User: This site on a bacterial acyl-CoA thioesterase mixes nonpolar side chains and exposed strand backbone with arginine and lysine. How does a nanobody cover a surface that is both greasy and charged?

Target sequence: MACEFRWQHRVEFAETDMAGIVHFSNYFRYMEMAEHAFLRSLGLSVHADNGGRAVSWPRVRAECSFQSPLTFEDVVEVRLLVREKTSRTITYEFQLAKDGGGPVARGSTTVVCVSIEPQSKRMKALPIPSWIDEKIEVAPDALFASRQESAAGSGPSRNNQSA

Starting nanobody: QVQLQESGGGLVQAGGSLRLSCTTSGFDLDDYNASWFRQAPGEEREFVGAIMILLGRTDYADSVKGRFTISRDNAKNTFYLQMNSLKTEDTAVYYCAATEELIFGSGREDRWDYWGQGTQVTVSS

Predicted starting complex, target first:
Amino acid sequence: MACEFRWQHRVEFAETDMAGIVHFSNYFRYMEMAEHAFLRSLGLSVHADNGGRAVSWPRVRAECSFQSPLTFEDVVEVRLLVREKTSRTITYEFQLAKDGGGPVARGSTTVVCVSIEPQSKRMKALPIPSWIDEKIEVAPDALFASRQESAAGSGPSRNNQSA
Amino acid sequence: QVQLQESGGGLVQAGGSLRLSCTTSGFDLDDYNASWFRQAPGEEREFVGAIMILLGRTDYADSVKGRFTISRDNAKNTFYLQMNSLKTEDTAVYYCAATEELIFGSGREDRWDYWGQGTQVTVSS
Repeated sequence: MACEFRWQHRVEFAETDMAGIVHFSNYFRYMEMAEHAFLRSLGLSVHADNGGRAVSWPRVRAECSFQSPLTFEDVVEVRLLVREKTSRTITYEFQLAKDGGGPVARGSTTVVCVSIEPQSKRMKALPIPSWIDEKIEVAPDALFASRQESAAGSGPSRNNQSA
Repeated sequence: QVQLQESGGGLVQAGGSLRLSCTTSGFDLDDYNASWFRQAPGEEREFVGAIMILLGRTDYADSVKGRFTISRDNAKNTFYLQMNSLKTEDTAVYYCAATEELIFGSGREDRWDYWGQGTQVTVSS
């Protein structure tokens, strides 16, 4: 079972804007690429079919908070953590940092396990199939707390967050 | 089997309040979208409100915003419609419904797969 994945990407020129920094929309693409790479590392894909029922993972929520810019030729590391898993949904948290540098952005996505009706194209939520569910587990709280502690200053206000 | 049953209907004076309940079985409230519709005699069934739990939002028809509130109690497998400041035009049979469908316009009754039997609400002047 897996709860964490790291993926690296070198920023291409086409991903930057007139100010020479990565356009905000590409951060969502980086998160998606990391998610797909995570699934591939488990022998899965976003349109998985294990000789039976095909499933898809539409996103119902996506968020990103931007801390510092990325520029052309930067190497960004995208750390994926499984934040939550219900019977039908997975929520991923993403931590983006420069290779060998500080934090760049934080993000989150929520995806729903669905089948798509062939004729109507209606997306119906279904329980995550066991052959997927057994491969993915929720990350322990310690992985989230240690990340925040690495960013902590010496101020007393940080001590109140651990309760 | 997914089953829904409304209760709590009755006669109430205009300006009054009433709470409807929808008791559910055969599914987890966290996994299904849930809604209320109503139908007055001779009219089409109309949307009242929905908890789109899979999308993390609550929708209300304009005619009931600020007066009606949908809530739920997972321990009792029940969701509710609290109706305040009732008007005579709120007189109708009220239905609860549920679906596994992820994304659709919540007011489209043909997209709700499971329905209760209905409970009468009558608002007298």

Advisor: The starting design sets its Leu102 against target Pro58, Val60, Val112 and Met123, while its Glu100 and Leu102 form backbone hydrogen bonds with target Ala125 and Met123. Binder Asp31 and Glu100 form salt bridges with target Arg88, binder Glu101 with target Arg122, and binder Asp113 with target Arg122 and Lys124. Numbering runs sequentially along each chain, without an antibody scheme. All structures and binding outcomes here are computed predictions, not measurements.

User: Does Leu54Glu/Asp113Glu hold the target more firmly than this starting baseline?

Advisor: No, it is predicted to bind less firmly. In the baseline, binder Leu54 grazes target Val60, Val112 and Ala125, and binder Asp113 pairs with two positive side chains. The candidate has no reliable modelled placement, so its contacts are unknown. A charge beside nonpolar residues may be costly, as may a longer acid at 113.

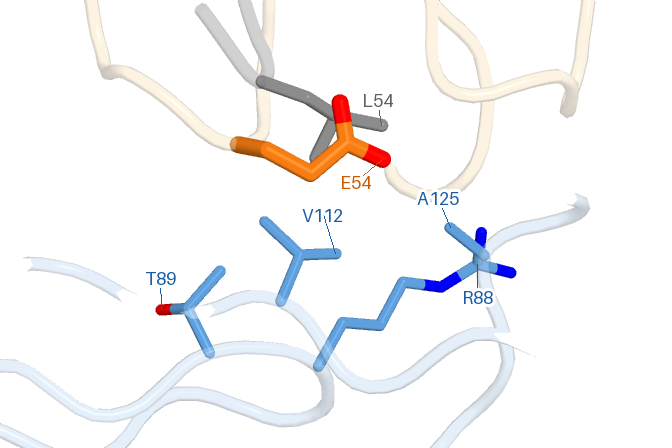
Leu54Glu is shown with the old side chain gray, the new one orange, and target Arg88, Thr89, Val112 and Ala125 blue. The close-ups each come from a single predicted structure, whose polar contacts are dashed; the description keeps to bonds found in a majority of the models.

User: Where does Leu54Ile/Glu101Asp land relative to the baseline?

Advisor: Below it in predicted binding. Isoleucine branches nearer the backbone than leucine, and aspartate shortens the acid that lay against target Arg122 in a salt bridge. Either could spoil the fit, but the modelled complex is too uncertain to show how.

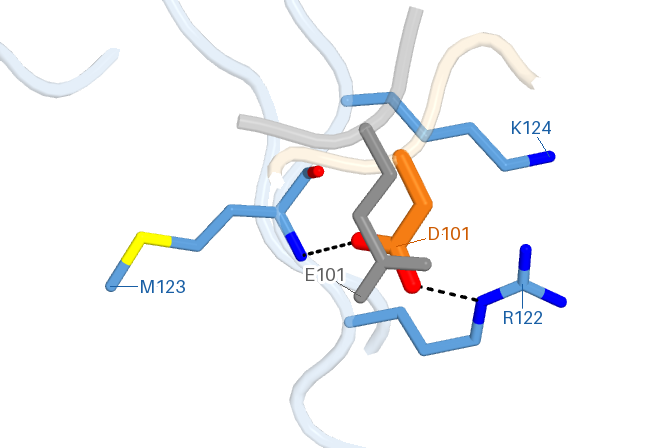
Glu101Asp is shown beside target Arg122, Met123 and Lys124.

User: How does Asp28Ser/Leu102Val alter the interaction?

Advisor: The predicted interaction is enhanced, and this becomes the baseline. Binder Val102 keeps the backbone bond to target Met123 and the contact with Val112, but trades packing against target Pro58, Val60 and Met123 for Val114 and Ala125. Binder Glu100 also settles against target Lys124. Position 28 has no lasting contact before or after, though an indirect contribution cannot be excluded.

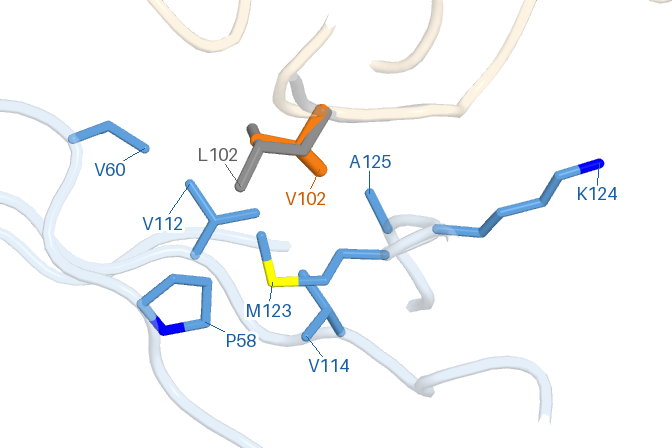
Leu102Val is shown among target Pro58, Val60, Val112, Val114, Met123 and Ala125.

User: Does Leu54Tyr/Leu55Phe/Val102Leu weaken or strengthen the association?

Advisor: It strengthens the predicted association and is carried forward. In the binder's CDR2 loop, Tyr54 rests against target Thr89, Val112 and Ala125, where leucine only skimmed the surface, and Phe55 keeps the contact with target Val60. The restored Leu102 spans target Pro58, Val60, Val112, Val114 and Met123, although binder Glu100 and Ile103 lose some packing. The larger rings plausibly cover the nonpolar patch better, but no change is tested alone.

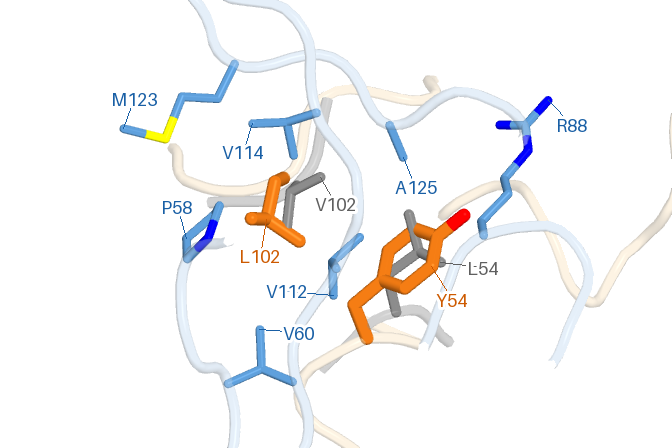
Val102Leu and Leu54Tyr are shown with target Pro58, Val60, Val112, Val114, Met123 and Ala125.

User: Is the target held more firmly with Ile53Val/Phe104Tyr?

Advisor: No, about as firmly in the prediction, so the baseline stays. Binder Tyr104 gains a contact with target Met123 that phenylalanine lacked, while position 53 stays off the interface. Binder Leu102 and Arg111 lose packing against target Val112 and Arg122, respectively, which may offset the gain.

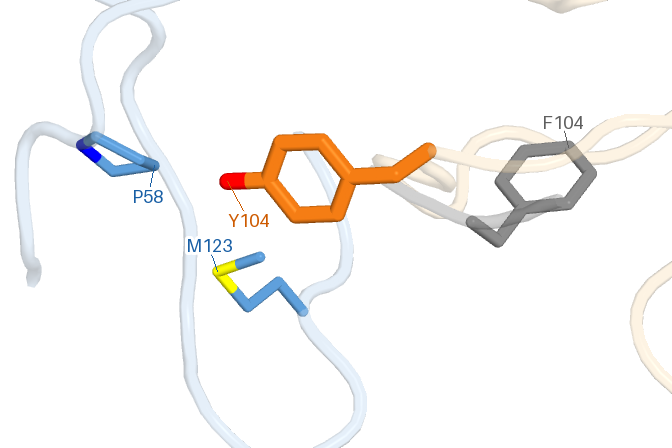
Phe104Tyr is shown near target Pro58 and Met123, with the old binder laid onto the new pose.

User: Where does Ile53Val/Thr58Ile stand against the baseline?

Advisor: Above it in predicted binding, and both changes join the baseline. Neither binder position touches the target consistently, before or after, and binder Leu102 loses its packing against target Met123. The contacts do not explain this gain.

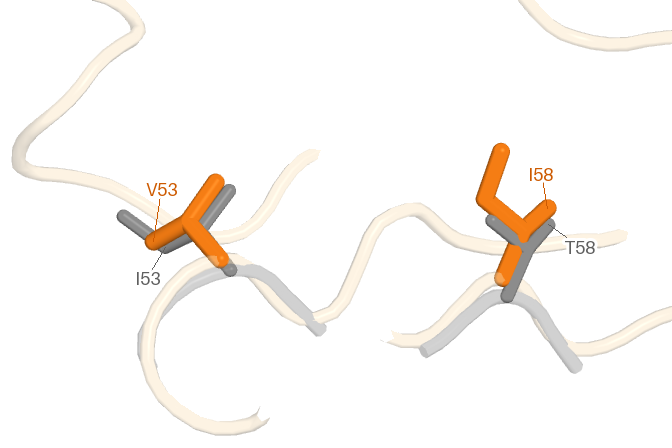
Ile53Val and Thr58Ile are shown, with no target residue close enough to draw.

User: What does Tyr54Gln/Asp113Asn do to the interaction?

Advisor: The predicted interaction is greatly diminished. Binder Gln54 retains only target Val112 from the tyrosine's contacts. Neutral Asn113 merely brushes target Arg122, giving up both of the aspartate's salt bridges, and binder Glu100 loses its bridge to target Arg88. A few contacts appear elsewhere, but they seem unable to replace the lost ring and charge pairing.

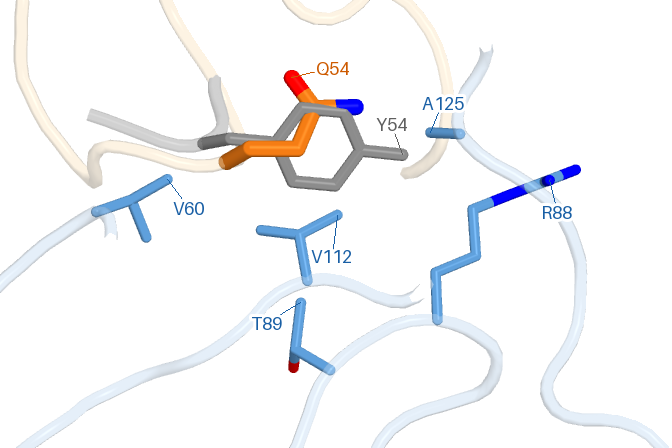
Tyr54Gln is shown with target Val60, Arg88, Thr89, Val112 and Ala125.

User: Is the association weaker or stronger with Leu102Tyr/Asp113Met?

Advisor: Much weaker, as modelled. Binder Tyr102 keeps the backbone bond and much of leucine's packing, exchanging target Val112 for Met123. Uncharged Met113 cannot form the aspartate's salt bridges, and binder Glu100 and Glu101 lose theirs too. Binder Asp110 picks up target Arg122, but the net loss of charge pairing is a likely cause.

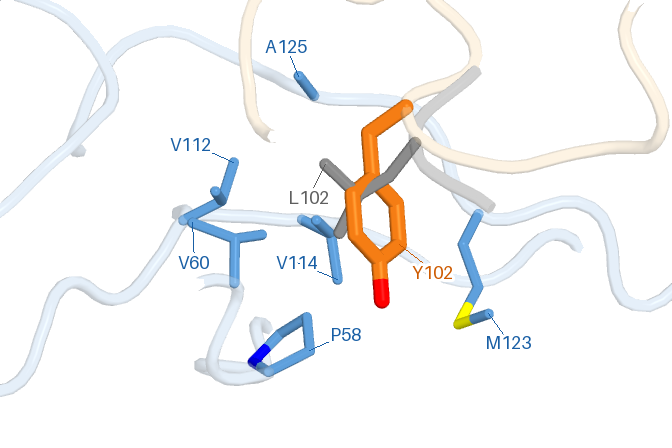
Leu102Tyr is shown among target Pro58, Val60, Val112, Val114 and Met123.

User: Does Tyr32Asp/Tyr54Gln/Glu100Lys grip the target more firmly than the baseline?

Advisor: No, far less firmly by prediction, and no trustworthy arrangement emerges. In the baseline, binder Tyr32 lightly touches target Arg88, binder Glu100 pairs with that arginine, and binder Tyr54 covers the nonpolar patch. Lysine at 100 could repel the arginine and glutamine could cover less surface, though both ideas rest on the old contacts alone.

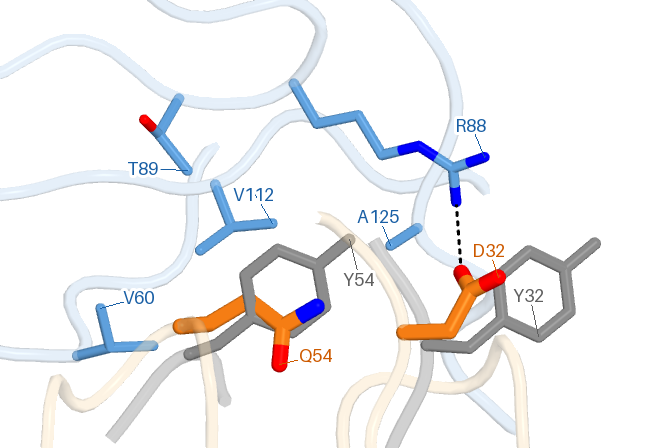
Tyr54Gln and Tyr32Asp are shown with target Val60, Arg88, Thr89, Val112 and Ala125.

User: Where does Glu101Gly/Arg111Glu rank?

Advisor: Below the baseline in predicted binding. Glycine removes the binder side chain that lay along target Arg122 and paired with its charge. Binder Glu111 keeps the backbone hydrogen bond to that arginine and ends the closeness of two positive charges, but forms no salt bridge. An acid at 111 apparently cannot stand in for one at 101.

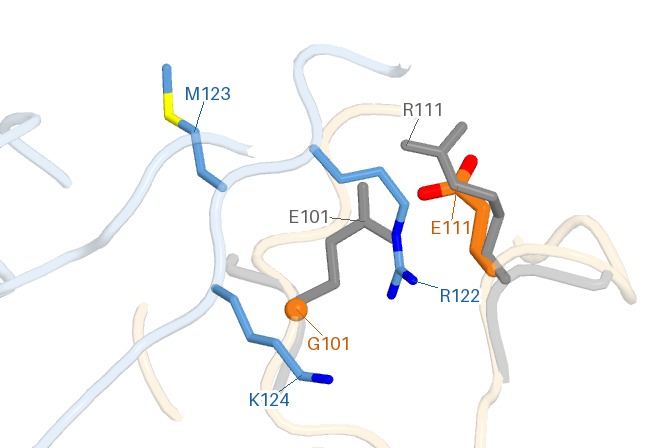
Glu101Gly and Arg111Glu are shown beside target Arg122, Met123 and Lys124.

User: How does Glu101Asp/Arg111Asp affect the interaction?

Advisor: The computed interaction is diminished. Binder Asp101 still pairs with target Arg122 but now leans on Met123, and binder Asp111 keeps the backbone bond. Target Lys124 switches its salt bridge from binder Asp113 to Glu100, and binder Leu102 leaves target Val112 for Met123. The added negative charge seems to rearrange the network without improving it.

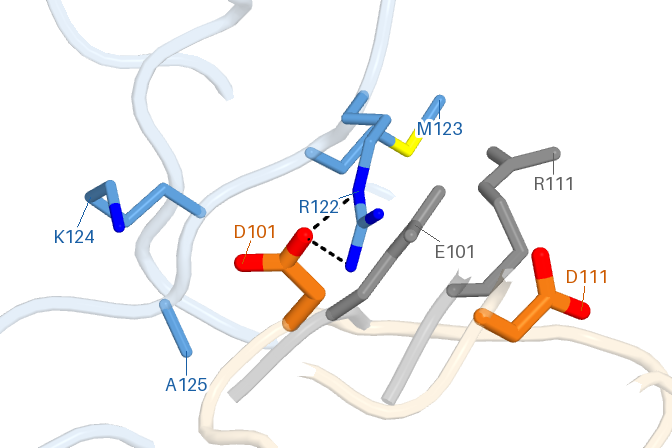
Glu101Asp and Arg111Asp are shown with target Arg122, Met123, Lys124 and Ala125.

User: Does Leu102Val/Glu109Ala/Arg111Lys loosen or tighten the association?

Advisor: It is predicted to loosen it. Binder Val102 keeps target Val112 and Val114 but no longer reaches Pro58 or Val60. Binder Lys111 loses the backbone bond to target Arg122, and position 109 has no stable contact either way. Valine at 102 was part of an earlier improvement, so its effect may depend on its neighbours, or the other changes may be responsible.

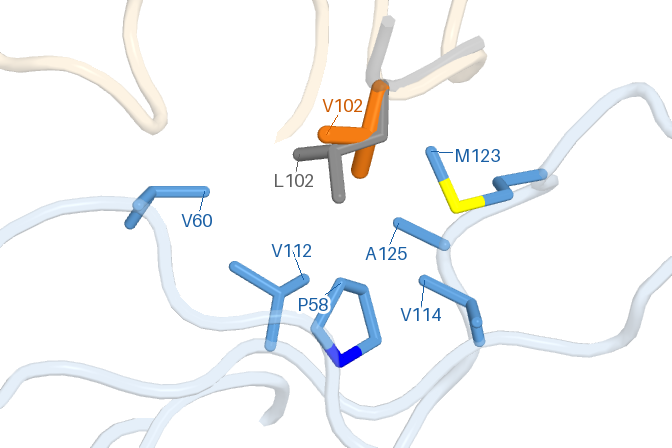
Leu102Val is shown with target Pro58, Val60, Val112, Val114 and Met123.

User: Would Tyr54Phe/Glu101Gly/Arg111Tyr leave the target more firmly bound?

Advisor: No, the expected binding is far weaker. Binder Phe54 preserves the tyrosine's contacts and adds target Arg88, while binder Tyr111 keeps the backbone bond to target Arg122. Binder Gly101 again gives up both packing and charge pairing with that arginine, and binder Leu102 slips off target Val112. The missing glutamate is a reasonable suspect, though it is not isolated.

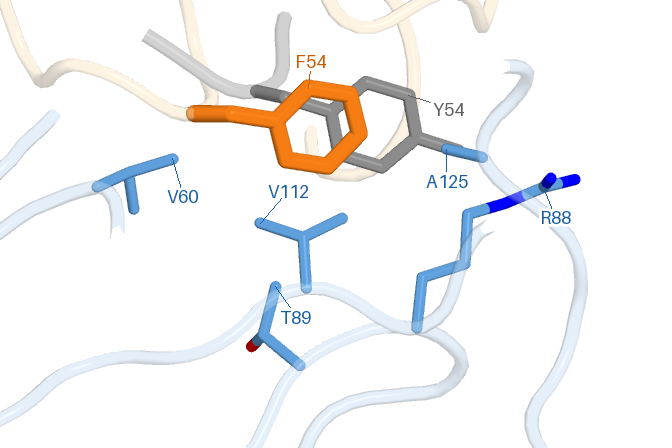
Tyr54Phe is shown with target Val60, Arg88, Thr89, Val112 and Ala125.

User: Where does Tyr32Glu/Ile103Tyr sit relative to the baseline?

Advisor: Below it, by prediction. Binder Ile103 only grazed target Met123, whereas Tyr103 lies against target Pro58 and Met123 and hydrogen-bonds to the backbone of target Arg59. However, binder Glu32 hardly touches target Arg88, like the tyrosine before it, and binder Asp31 and Glu100 both lose their salt bridges there. Those losses may outweigh the new contacts.

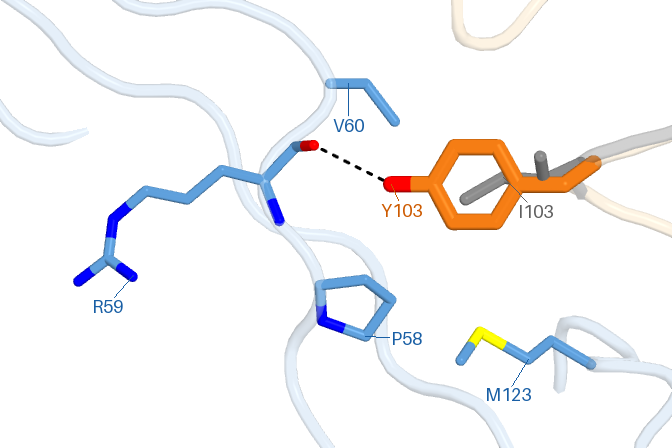
Ile103Tyr is shown beside target Pro58, Arg59, Val60 and Met123.

User: What effect does Asp31Lys/Phe55Ile/Glu100Leu have on the interaction?

Advisor: The modelled interaction is sharply diminished. Binder Ile55 still meets target Val60, and binder Leu100 keeps the backbone bond to target Ala125. Both acids that paired with target Arg88 are gone, however, and binder Lys31 makes only glancing contact. Leaving that arginine without a countercharge probably accounts for much of the drop.

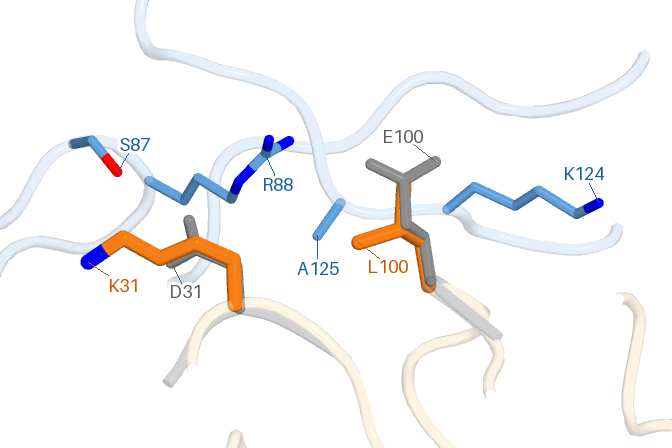
Glu100Leu and Asp31Lys are shown with target Ser87, Arg88, Lys124 and Ala125.

User: Does Arg111Trp/Asp113Trp strengthen or weaken the association?

Advisor: It greatly weakens the predicted association. Binder Trp111 rests on target Arg122 without the former backbone bond, and binder Trp113 forfeits the salt bridges to target Arg122 and Lys124. The bridges to target Arg88 vanish as well. Aromatic bulk appears to be a poor substitute for polar pairing here.

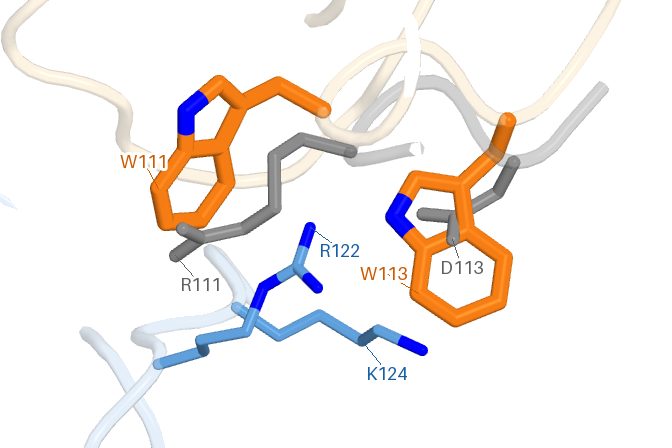
Arg111Trp and Asp113Trp are shown beside target Arg122 and Lys124.

User: Is binding firmer with Tyr32Lys/Tyr54Thr/Asp113Glu?

Advisor: No, it is predicted to be far less firm, and the candidate cannot be placed with confidence. Judging from the baseline, binder Lys32 would bring positive charge near target Arg88, threonine would cover less than the ring at 54, and glutamate might misalign the salt bridges at 113.

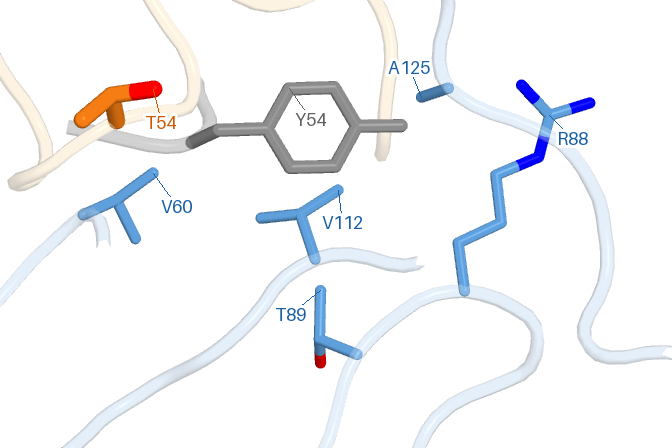
Tyr54Thr is shown near target Thr89, Val112 and Ala125, with the candidate laid onto the baseline's pose.

User: Where does Tyr54Leu/Phe55Leu/Phe104Trp land?

Advisor: Far below the baseline in predicted binding. Binder Leu54 keeps target Ala125 but loses Thr89 and Val112, while binder Leu55 still meets target Val60. Binder Trp104, replacing a residue with no regular contact, only skims target Arg59 and Val60. The binder also loses its Glu100 salt bridge and Arg111 backbone bond. This fits a benefit from rings in CDR2, although the tryptophan may carry its own cost.

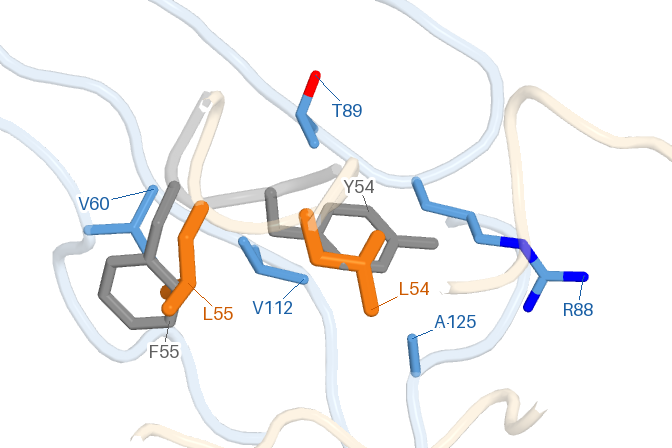
Tyr54Leu and Phe55Leu are shown with target Val60, Arg88, Thr89, Val112 and Ala125.

User: Which design is best overall, and what does this target want from a binder?

Advisor: The best carries Asp28Ser/Ile53Val/Leu54Tyr/Leu55Phe/Thr58Ile. It is predicted to bind far better than the start, with a confidently modelled interface.

Final sequence: QVQLQESGGGLVQAGGSLRLSCTTSGFSLDDYNASWFRQAPGEEREFVGAIMVYFGRIDYADSVKGRFTISRDNAKNTFYLQMNSLKTEDTAVYYCAATEELIFGSGREDRWDYWGQGTQVTVSS

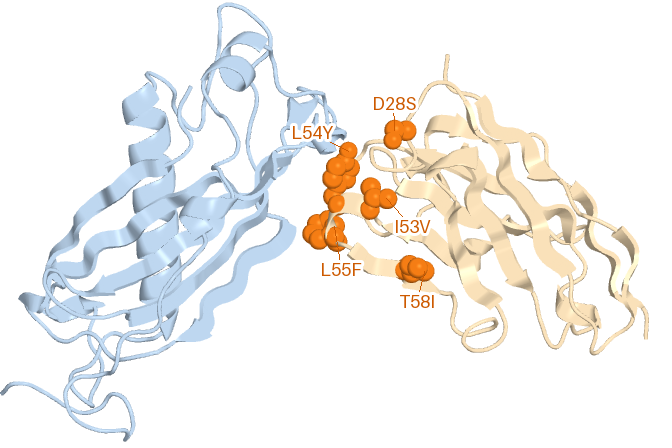
The whole final complex is shown with the target pale blue, the binder pale orange, and side chains that differ from the start as orange spheres.

The predictions favor nonpolar packing flanked by well-placed acids. Binder Tyr54 lays a ring over target Thr89, Val112 and Ala125, and binder Phe55 supplies a hydrophobic partner for target Val60. Binder Leu102 reaches across target Pro58, Val60, Val112 and Val114, while the binder backbone at 100 and 102 hydrogen-bonds to the target strand at Ala125 and Met123.

Around that core, they favor binder Asp31 and Glu100 facing target Arg88, binder Glu101 along target Arg122, and binder Asp113 pairing with target Arg122 and Lys124. Reach seems to matter as well as charge, since every candidate that swaps aspartate and glutamate at 101 or 113 fares worse.

Because the changes come in groups, each preference is an inference. On that footing, the predictions argue against neutralizing or reversing those acids, replacing the ring at 54 with a smaller side chain, or gaining peripheral contacts at the expense of the salt bridges.